The target is a gamma-glutamylcyclotransferase AIG2-like domain-containing protein from Alphaproteobacteria.

Target sequence: MYYFAYGTLLVEESMRSVCPSATNKGYMRLDGYEMAFGNCSKPGLAGCTLVPKTGAVTYGIQYELSEEDMAKLDNAAEVPDEQWVHMPITLVDKSGNEVPSSTYIIPGNPEKWAPTPKYVTPILKGLETCDFPAAYKDFLRELVDSAMKQSNPTTPG

Starting minibinder sequence: QPILEFDEDDEEIYELFVLLMDEFAEENEKFAAVYYAFGNPKFAYELFEDEFNEFIKKKLEKQ

Folding the sequences together gives this model.
């Protein structure tokens, strides 16, 4: 089964620690979507998602993994309770070929979530080793930094 | 046998576990990778239950 990782699972060691069958099938591009951070419907659950945006691109890893390991990811993403859902996608490889895949998104129009430094660390770490365009890496670092800065509607007393 | 049982339905227990997981992540790189990469305290607890409970035990012994 194919899974496109664009966020915290860009660190292959982390992916394989839960999904030992996972193999990197290529560094891929998704057109028409931009990475964002959102709250799930359950309190305290939040993370990466994709939002449609004309002209935007998202880069990631196309993983291939067993059905057993995909079920582990579904449990971690709380797919049975629709906290994340599967979205079928078409990726573009380095040669320009179209590659069918699937990824996770937070359904609906999730409330914006400001990620913590600890949450984004694996995203930034994975970005260092991924074979993505330098311009995309710079763009994503700025996107992450901007997202973290939106988090302080109130100062605790 | 765990000293403290994870219960996602008890807000006080859940918040305590999140705090302890942040501390444990500073000492255990493999746990940190899973905990933050998946963003799910329940899943991380289930996967690292024995190691996390050992961490809690050592932390209580120092207090």
């Amino acid at each position: 089964m194919y899974y496109f990782a664009y966020g915290t699972l860009l660190v292959e060691e982390s992916m394989r620690s839960v999904c030992p069958s996972a193999t990197n099938k290529g560094y891929m591009r998704l057109d028409g979507y931009e990475m964002a951070f959102g709250n799930c419907s359950k309190p305290g659950l939040a993370g990466c998602t994709l939002v449609p945006k004309t002209g935007a691109v998202t880069y990631g890893i196309q993983y291939e993994l067993s059905e057993e390991d995909m079920a582990k990811l579904d449990n971690a993403a709380e797919v049975p309770d629709e906290q994340w859902v599967h979205m079928p996608i078409t990726l573009v490889d380095k040669s320009g070929n179209e590659v069918p895949s699937s990824t996770y998104i937070i359904p609906g129009n999730p409330e914006k979530w400001a990620p913590t430094p600890k949450y984004v660390t694996p995203i930034l770490k994975g970005l260092e080793t991924c074979d993505f365009p330098a311009a995309y890496k710079d763009f994503l670092r700025e996107l992450v930094d901007s997202a973290m800065k939106q988090s302080n509607p109130t100062t605790p007393g | 046998q765990p000293i403290l049982e994870f219960d996602e339905d008890d807000e006080e227990i859940y918040e305590l576990f999140v705090l302890l997981m942040d501390e444990f992540a500073e000492e255990n790189e493999k746990f940190a990778a899973v905990y933050y990469a998946f963003g799910n305290p329940k899943f991380a607890y289930e996967l690292f239950e024995d190691e996390f409970n050992e961490f809690i035990k050592k932390k209580l012994e120092k207090q």

All structures and binding effects described here come from computation, not from measurement.

What does K30V/A33G do to the binder's affinity for the target? Both residues sit in the binder's second helix, and their contacts are unknown because the starting design cannot be placed reliably on the target. The pair raises predicted affinity and becomes the baseline. Binder V30 now rests against target E13 and makes a backbone hydrogen bond with target S14, while binder G33 makes one with target T8. Smaller side chains probably let the helix approach closely, though neither edit can be credited alone.

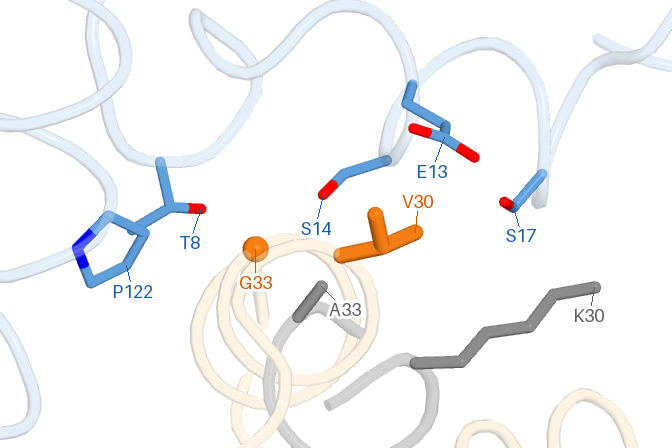
K30V/A33G, with old side chains in gray, new ones in orange, and target T8, E13, S14, S17 and P122 in blue. Throughout, dashed lines are the polar contacts of just the one model drawn; some don't hold up in repeat predictions, and the text doesn't count them.

Judge the V34T/F38H variant: does binding drop? In the baseline's second helix, V34 touches target S14 and V18, and F38 nestles among target L9, L73, A76, A77, W84 and Y104. Yes, predicted binding drops steeply, and the baseline stays. The variant has no dependable position on the target. Both edits bring polar atoms to a mostly hydrophobic surface, where they may give up water without finding new partners.

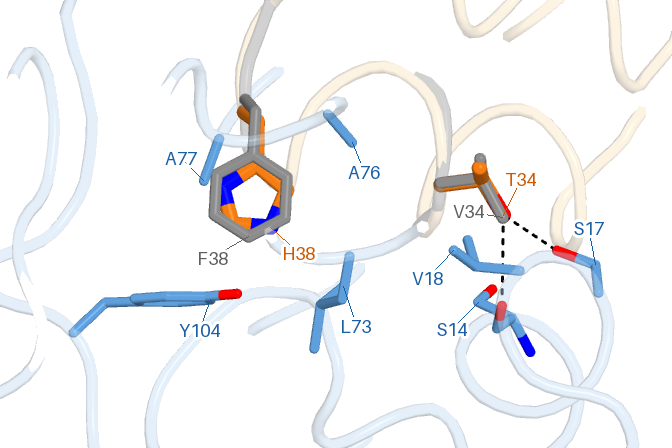
V34T/F38H beside target S14, V18, L73, A76, A77 and Y104.

Does E29I sacrifice binding strength? Binder E29, also in the second helix, lies against target K125. No, predicted strength improves greatly, and the edit is carried forward. I29 keeps that contact and adds target T121 and P122. Glutamate beside lysine may look attractive, but this patch apparently rewards a nonpolar side chain that can cover the threonine's methyl group, the proline ring and the lysine's hydrocarbon stem.

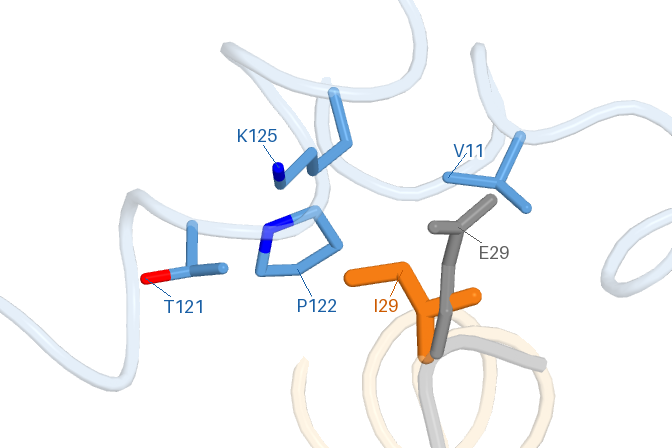
E29I beside target V11, T121, P122 and K125.

So if I introduce L4I/V18K/D22V/E26S, does binding go down? Binder L4, in a loop, and binder V18, in the first helix, have no lasting target contact. Farther along that helix, D22 grazes target K118 and E26 forms a salt bridge with it. No, predicted binding goes up, and all four edits join the baseline.

V22 now leans on target K118, S26 only brushes it, and binder I4 and K18 stay off the interface. Elsewhere, binder Y36 gains contact with target T8, binder F43 reaches target K72, and binder N40 hydrogen-bonds to the backbone of target N75. The binder may settle more snugly, outweighing the lost salt bridge, but the trial does not show which edit is responsible.

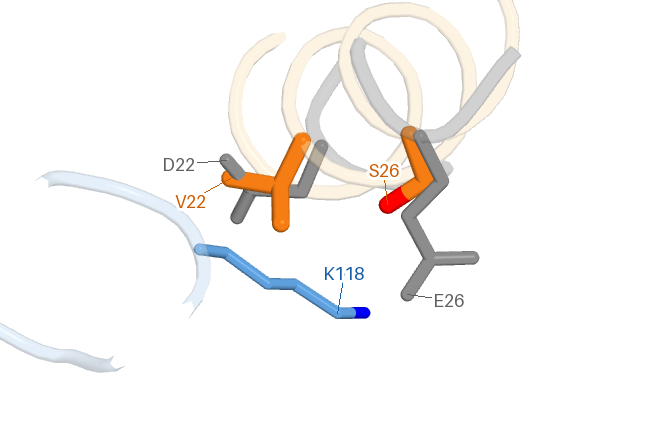
D22V/E26S beside target K118.

Could A32I/V34Q/A37S/L47S cost the binder some of its grip? In its second helix, A32 touches target P122, V34 touches target S14 and V18, and A37 meets target L9 while making a backbone hydrogen bond with target T8. In its third helix, L47 covers target S17 and V18. Yes, the predicted grip loosens severely, no convincing complex forms, and the edits are dropped. Polar replacements probably weaken the packing around target L9 and V18, and isoleucine may crowd target P122.

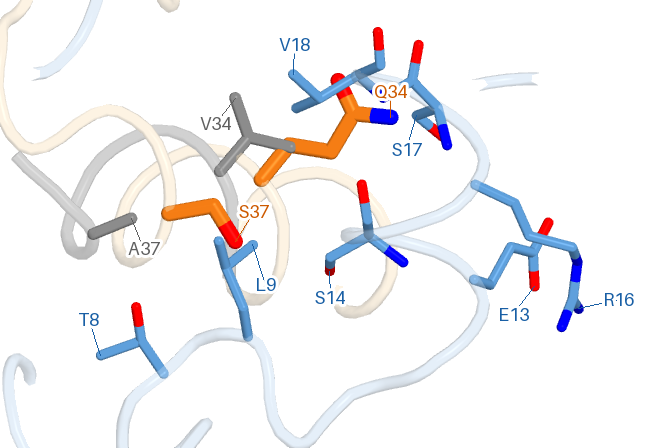
V34Q/A37S, overlaid on the earlier design's pose, with target T8, L9, S14, S17 and V18.

Can you explain what I29L/Y36S/F38D/F48W does to binding? Binder I29 contacts target T121, P122 and K125. Y36 lies among target T8, K118, Y119 and P122, with a backbone hydrogen bond to Y119. F38 touches target A76, A77, W84 and Y104, and F48, in the third helix, skims target S17. The edits badly impair predicted binding, leaving the binder's placement uncertain, so the baseline stands. Likely causes are the loss of the aromatic rings at 36 and 38 and the arrival of a charge in a hydrophobic pocket.

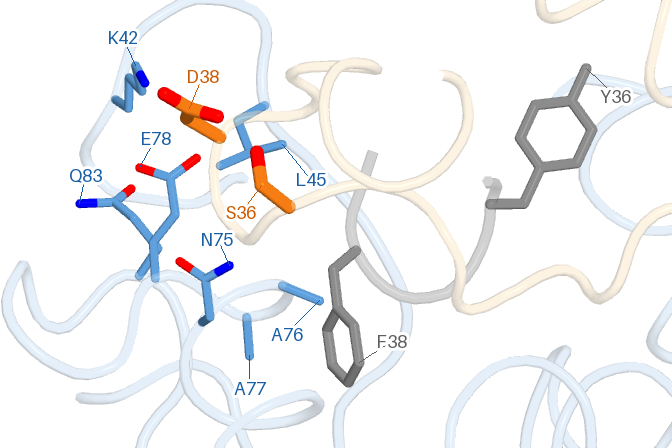
Y36S/F38D, overlaid on the earlier design's pose, with target L45, N75, A76, A77 and E78.

What does I29E/F48N do to affinity? Binder I29 spans target T121, P122 and K125, whereas F48 has only a glancing contact with target S17. The pair lowers predicted affinity sharply and is discarded. Restoring glutamate presumably undoes the nonpolar packing at 29. Yet this variant has no reliable docking position, and an earlier design with E29 did, so F48N or the edits adopted since may also matter.

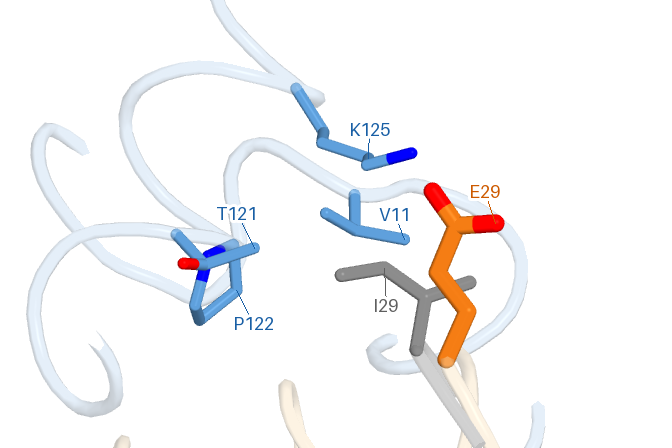
I29E beside target V11, T121, P122 and K125.

Judge V30E/A32D/G33R/A37D: does binding fall? Binder V30 meets target E13 and S14, A32 meets target P122, and G33 and A37 make backbone hydrogen bonds with target T8, with A37 also touching target L9. Yes, predicted binding falls a long way, and the baseline is unchanged. No clear bound arrangement emerges. These larger, charged side chains probably find neither room nor enough water where the helix runs so close to the target.

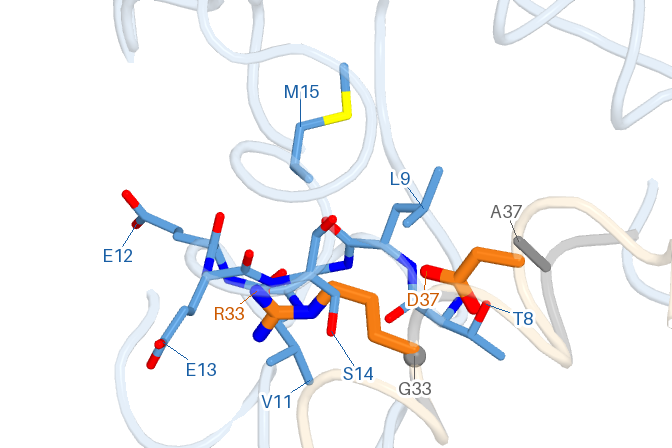
G33R/A37D, overlaid on the earlier design's pose, with target T8, L9, V11, E13 and S14.

Does I29V/N40L give up binding strength? Binder I29 touches target T121, P122 and K125. N40, in the loop after the second helix, rests on target A76 and hydrogen-bonds to the backbone of target N75 and A76. Yes, much of the predicted strength is lost, and neither edit is kept.

The binder still docks, but V29 no longer reaches target T121, and L40 touches target A76 and E78 without those hydrogen bonds. Binder Y36 loses target T8 and F43 loses target K72, while F38 gains target L9 and L73 and F48 settles against target S17. The added packing apparently cannot make up for the shorter reach at 29, the missing amide at 40, or both.

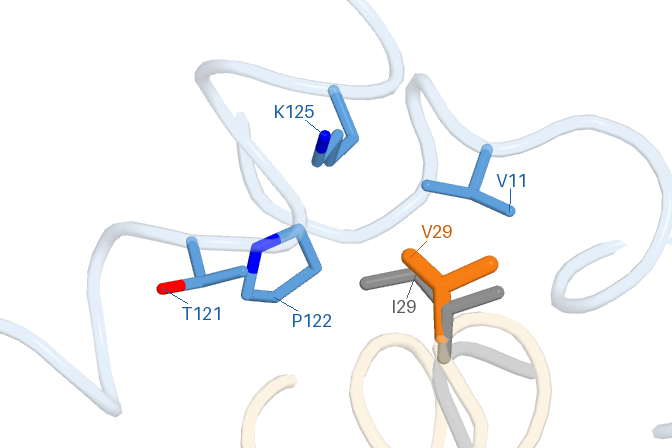
I29V beside target V11, T121, P122 and K125.

If I introduce A37S/F38Y/F43Y/L47I, does binding go down? Binder A37 sits by target T8 and L9, and F38 by target A76, A77, W84 and Y104. In the third helix, F43 touches target V18, K72 and A76, and L47 touches target S17 and V18. Yes, predicted binding plunges, with no trustworthy fit, and the baseline remains. Each edit looks conservative, but together they add three hydroxyl groups and move a branch point, which a snug nonpolar interface may be unable to accommodate.

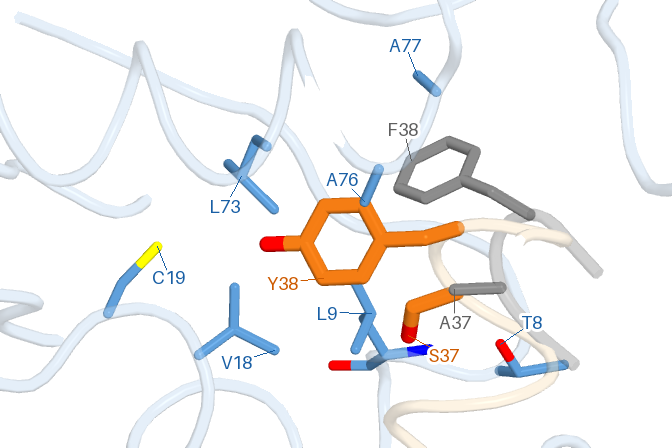
A37S/F38Y, overlaid on the earlier design's pose, with target T8, L9, V18, L73, A76 and A77.

Could Y36I/G39I weaken the binder's grip? Binder Y36 contacts target T8, K118, Y119 and P122, and G39, in the following loop, just reaches target L45. Yes, the predicted grip is far weaker, the binder finds no definite seat, and the pair is set aside. Isoleucine probably cannot span the surface that tyrosine covers, and the loop may need glycine's freedom to turn.

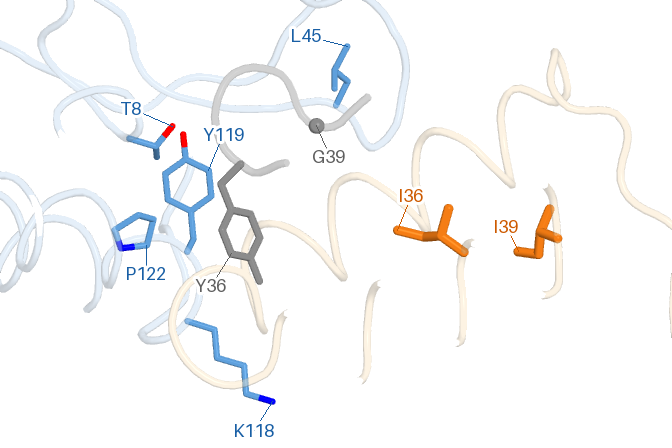
Y36I/G39I, overlaid on the earlier design's pose, with target T8, L45, K118, Y119 and P122.

Can you explain what F43V does to binding? This ring in the binder's third helix lies against target V18, K72 and A76. The edit leaves predicted binding about the same and is not adopted. V43 retains only target A76, and binder N40 loses its hydrogen bond to target N75. Those lost contacts seem to contribute little, a reminder that touching the target does not make a side chain essential.

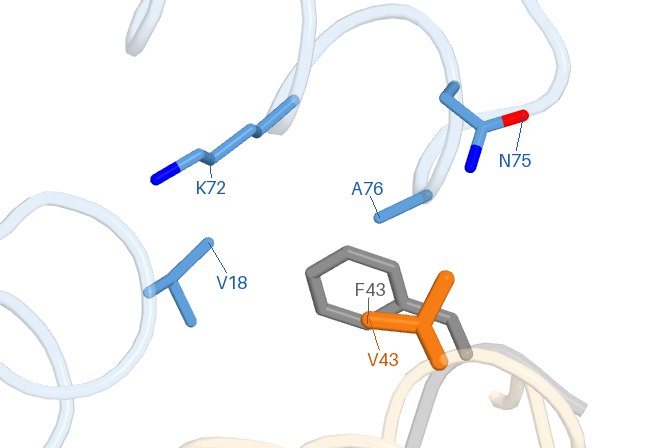
F43V beside target V18, K72, N75 and A76.

What does G33K/F38W do to affinity? Binder G33 makes a backbone hydrogen bond with target T8, and F38 occupies the pocket formed by target A76, A77, W84 and Y104. Predicted affinity is much lower, the complex cannot be modelled with confidence, and the baseline holds. Crowding is a plausible cause: lysine may push the helix away, and tryptophan, although aromatic, may be too large for the pocket.

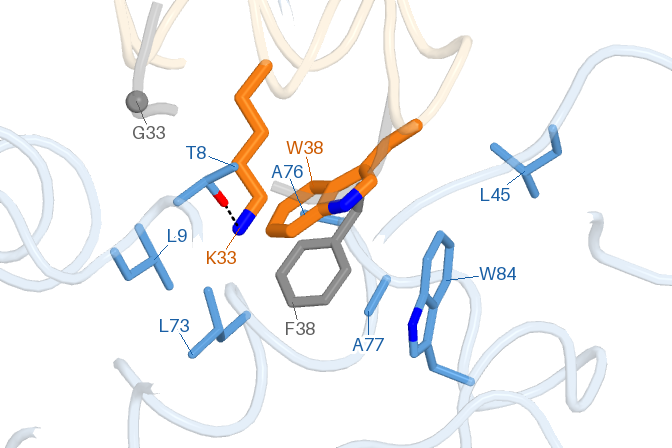
G33K/F38W beside target T8, L9, L73, A76, A77 and W84.

Judge P41V/I56V: does binding drop? Both residues belong to the binder's third helix, and neither touches the target consistently. No, predicted binding climbs, and this variant becomes the baseline. The new valines also stay off the interface, so contacts do not explain the gain. An effect on the binder's own fold is possible.

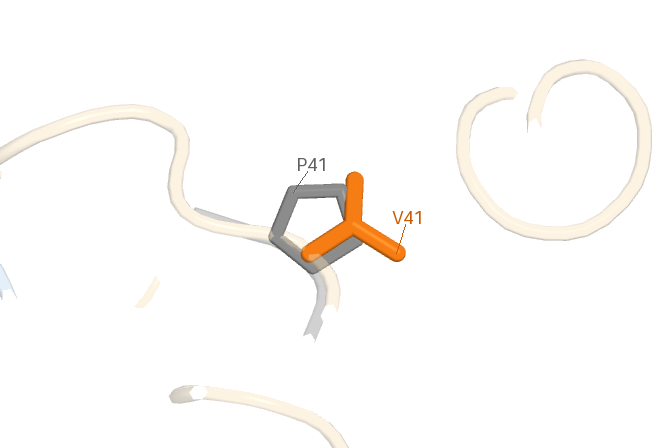
P41V, with no target residue near enough to be drawn.

Does V34Y/F38M sacrifice binding strength? Binder V34 rests on target S14 and V18, and F38 on target A76, A77, W84 and Y104. Yes, predicted strength suffers heavily, no credible binding mode remains, and the edits are rejected. Tyrosine may be too bulky for valine's space, while flexible methionine may fill the pocket less well than a flat ring.

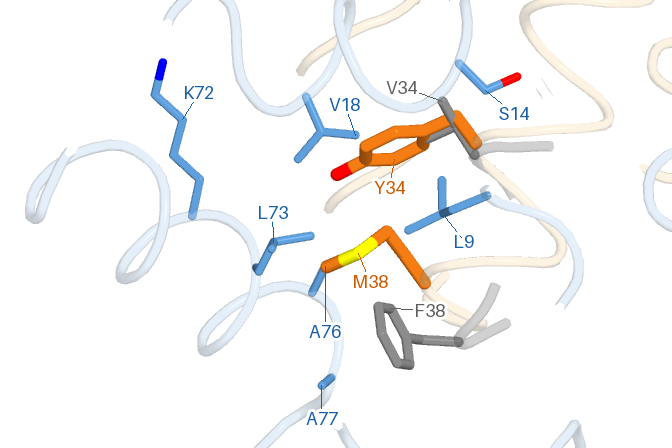
V34Y/F38M, overlaid on the earlier design's pose, with target L9, S14, V18, L73, A76 and A77.

So if I introduce F48W, does binding go down? Binder F48, in the third helix, only grazes target S17. No, predicted binding holds roughly steady, and the baseline keeps F48. W48 hydrogen-bonds to target S17, but binder L47 loses its contact with that serine, so gain and loss may cancel. This also suggests that the other edits drove the decline with I29L/Y36S/F38D/F48W.

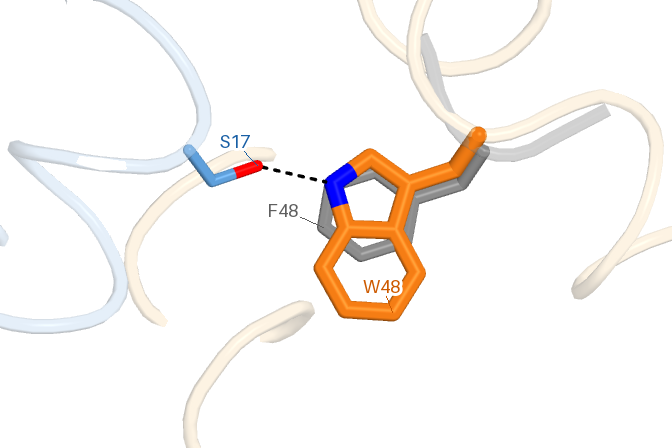
F48W beside target S17.

The best design overall carries L4I/V18K/D22V/E26S/E29I/K30V/A33G/P41V/I56V and is predicted to bind far better than the start, with a confidently modelled interface.

Its sequence is: QPIIEFDEDDEEIYELFKLLMVEFASENIVFAGVYYAFGNVKFAYELFEDEFNEFVKKKLEKQ

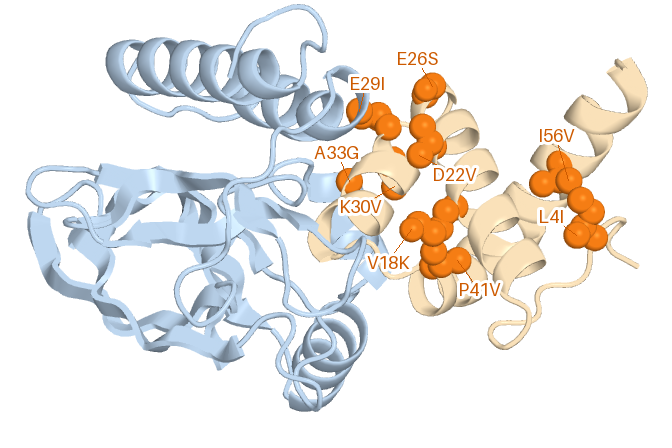
The whole final complex, with the target in pale blue, the binder in pale orange, and side chains that differ from the start as orange spheres.

Against this target, the predictions favor a binder whose second helix lies close and presents a mostly nonpolar face. The clearest single preference is isoleucine over glutamate at binder position 29, against target T121, P122 and K125. Compact residues suit the close approach: binder V30 by target E13 and S14, A32 by target P122, G33 and A37 by target T8, and V34 by target S14 and V18. Binder Y36 supplies a ring near target Y119 and P122, and binder F38 supplies one among target A76, A77, W84 and Y104. Beyond that helix, binder N40 offers an amide to the target backbone, and binder L47 covers target V18. These positions, apart from 29, change only in groups, so their individual importance is less certain.

The predictions disfavor combinations that add charge or polarity to this face, enlarge its small residues or the loop's G39, or replace Y36 or F38. They tolerate valine at binder position 43, tryptophan at 48 and, alongside other edits, the loss of the salt bridge to target K118. They also leave room for gains from edits away from the interface.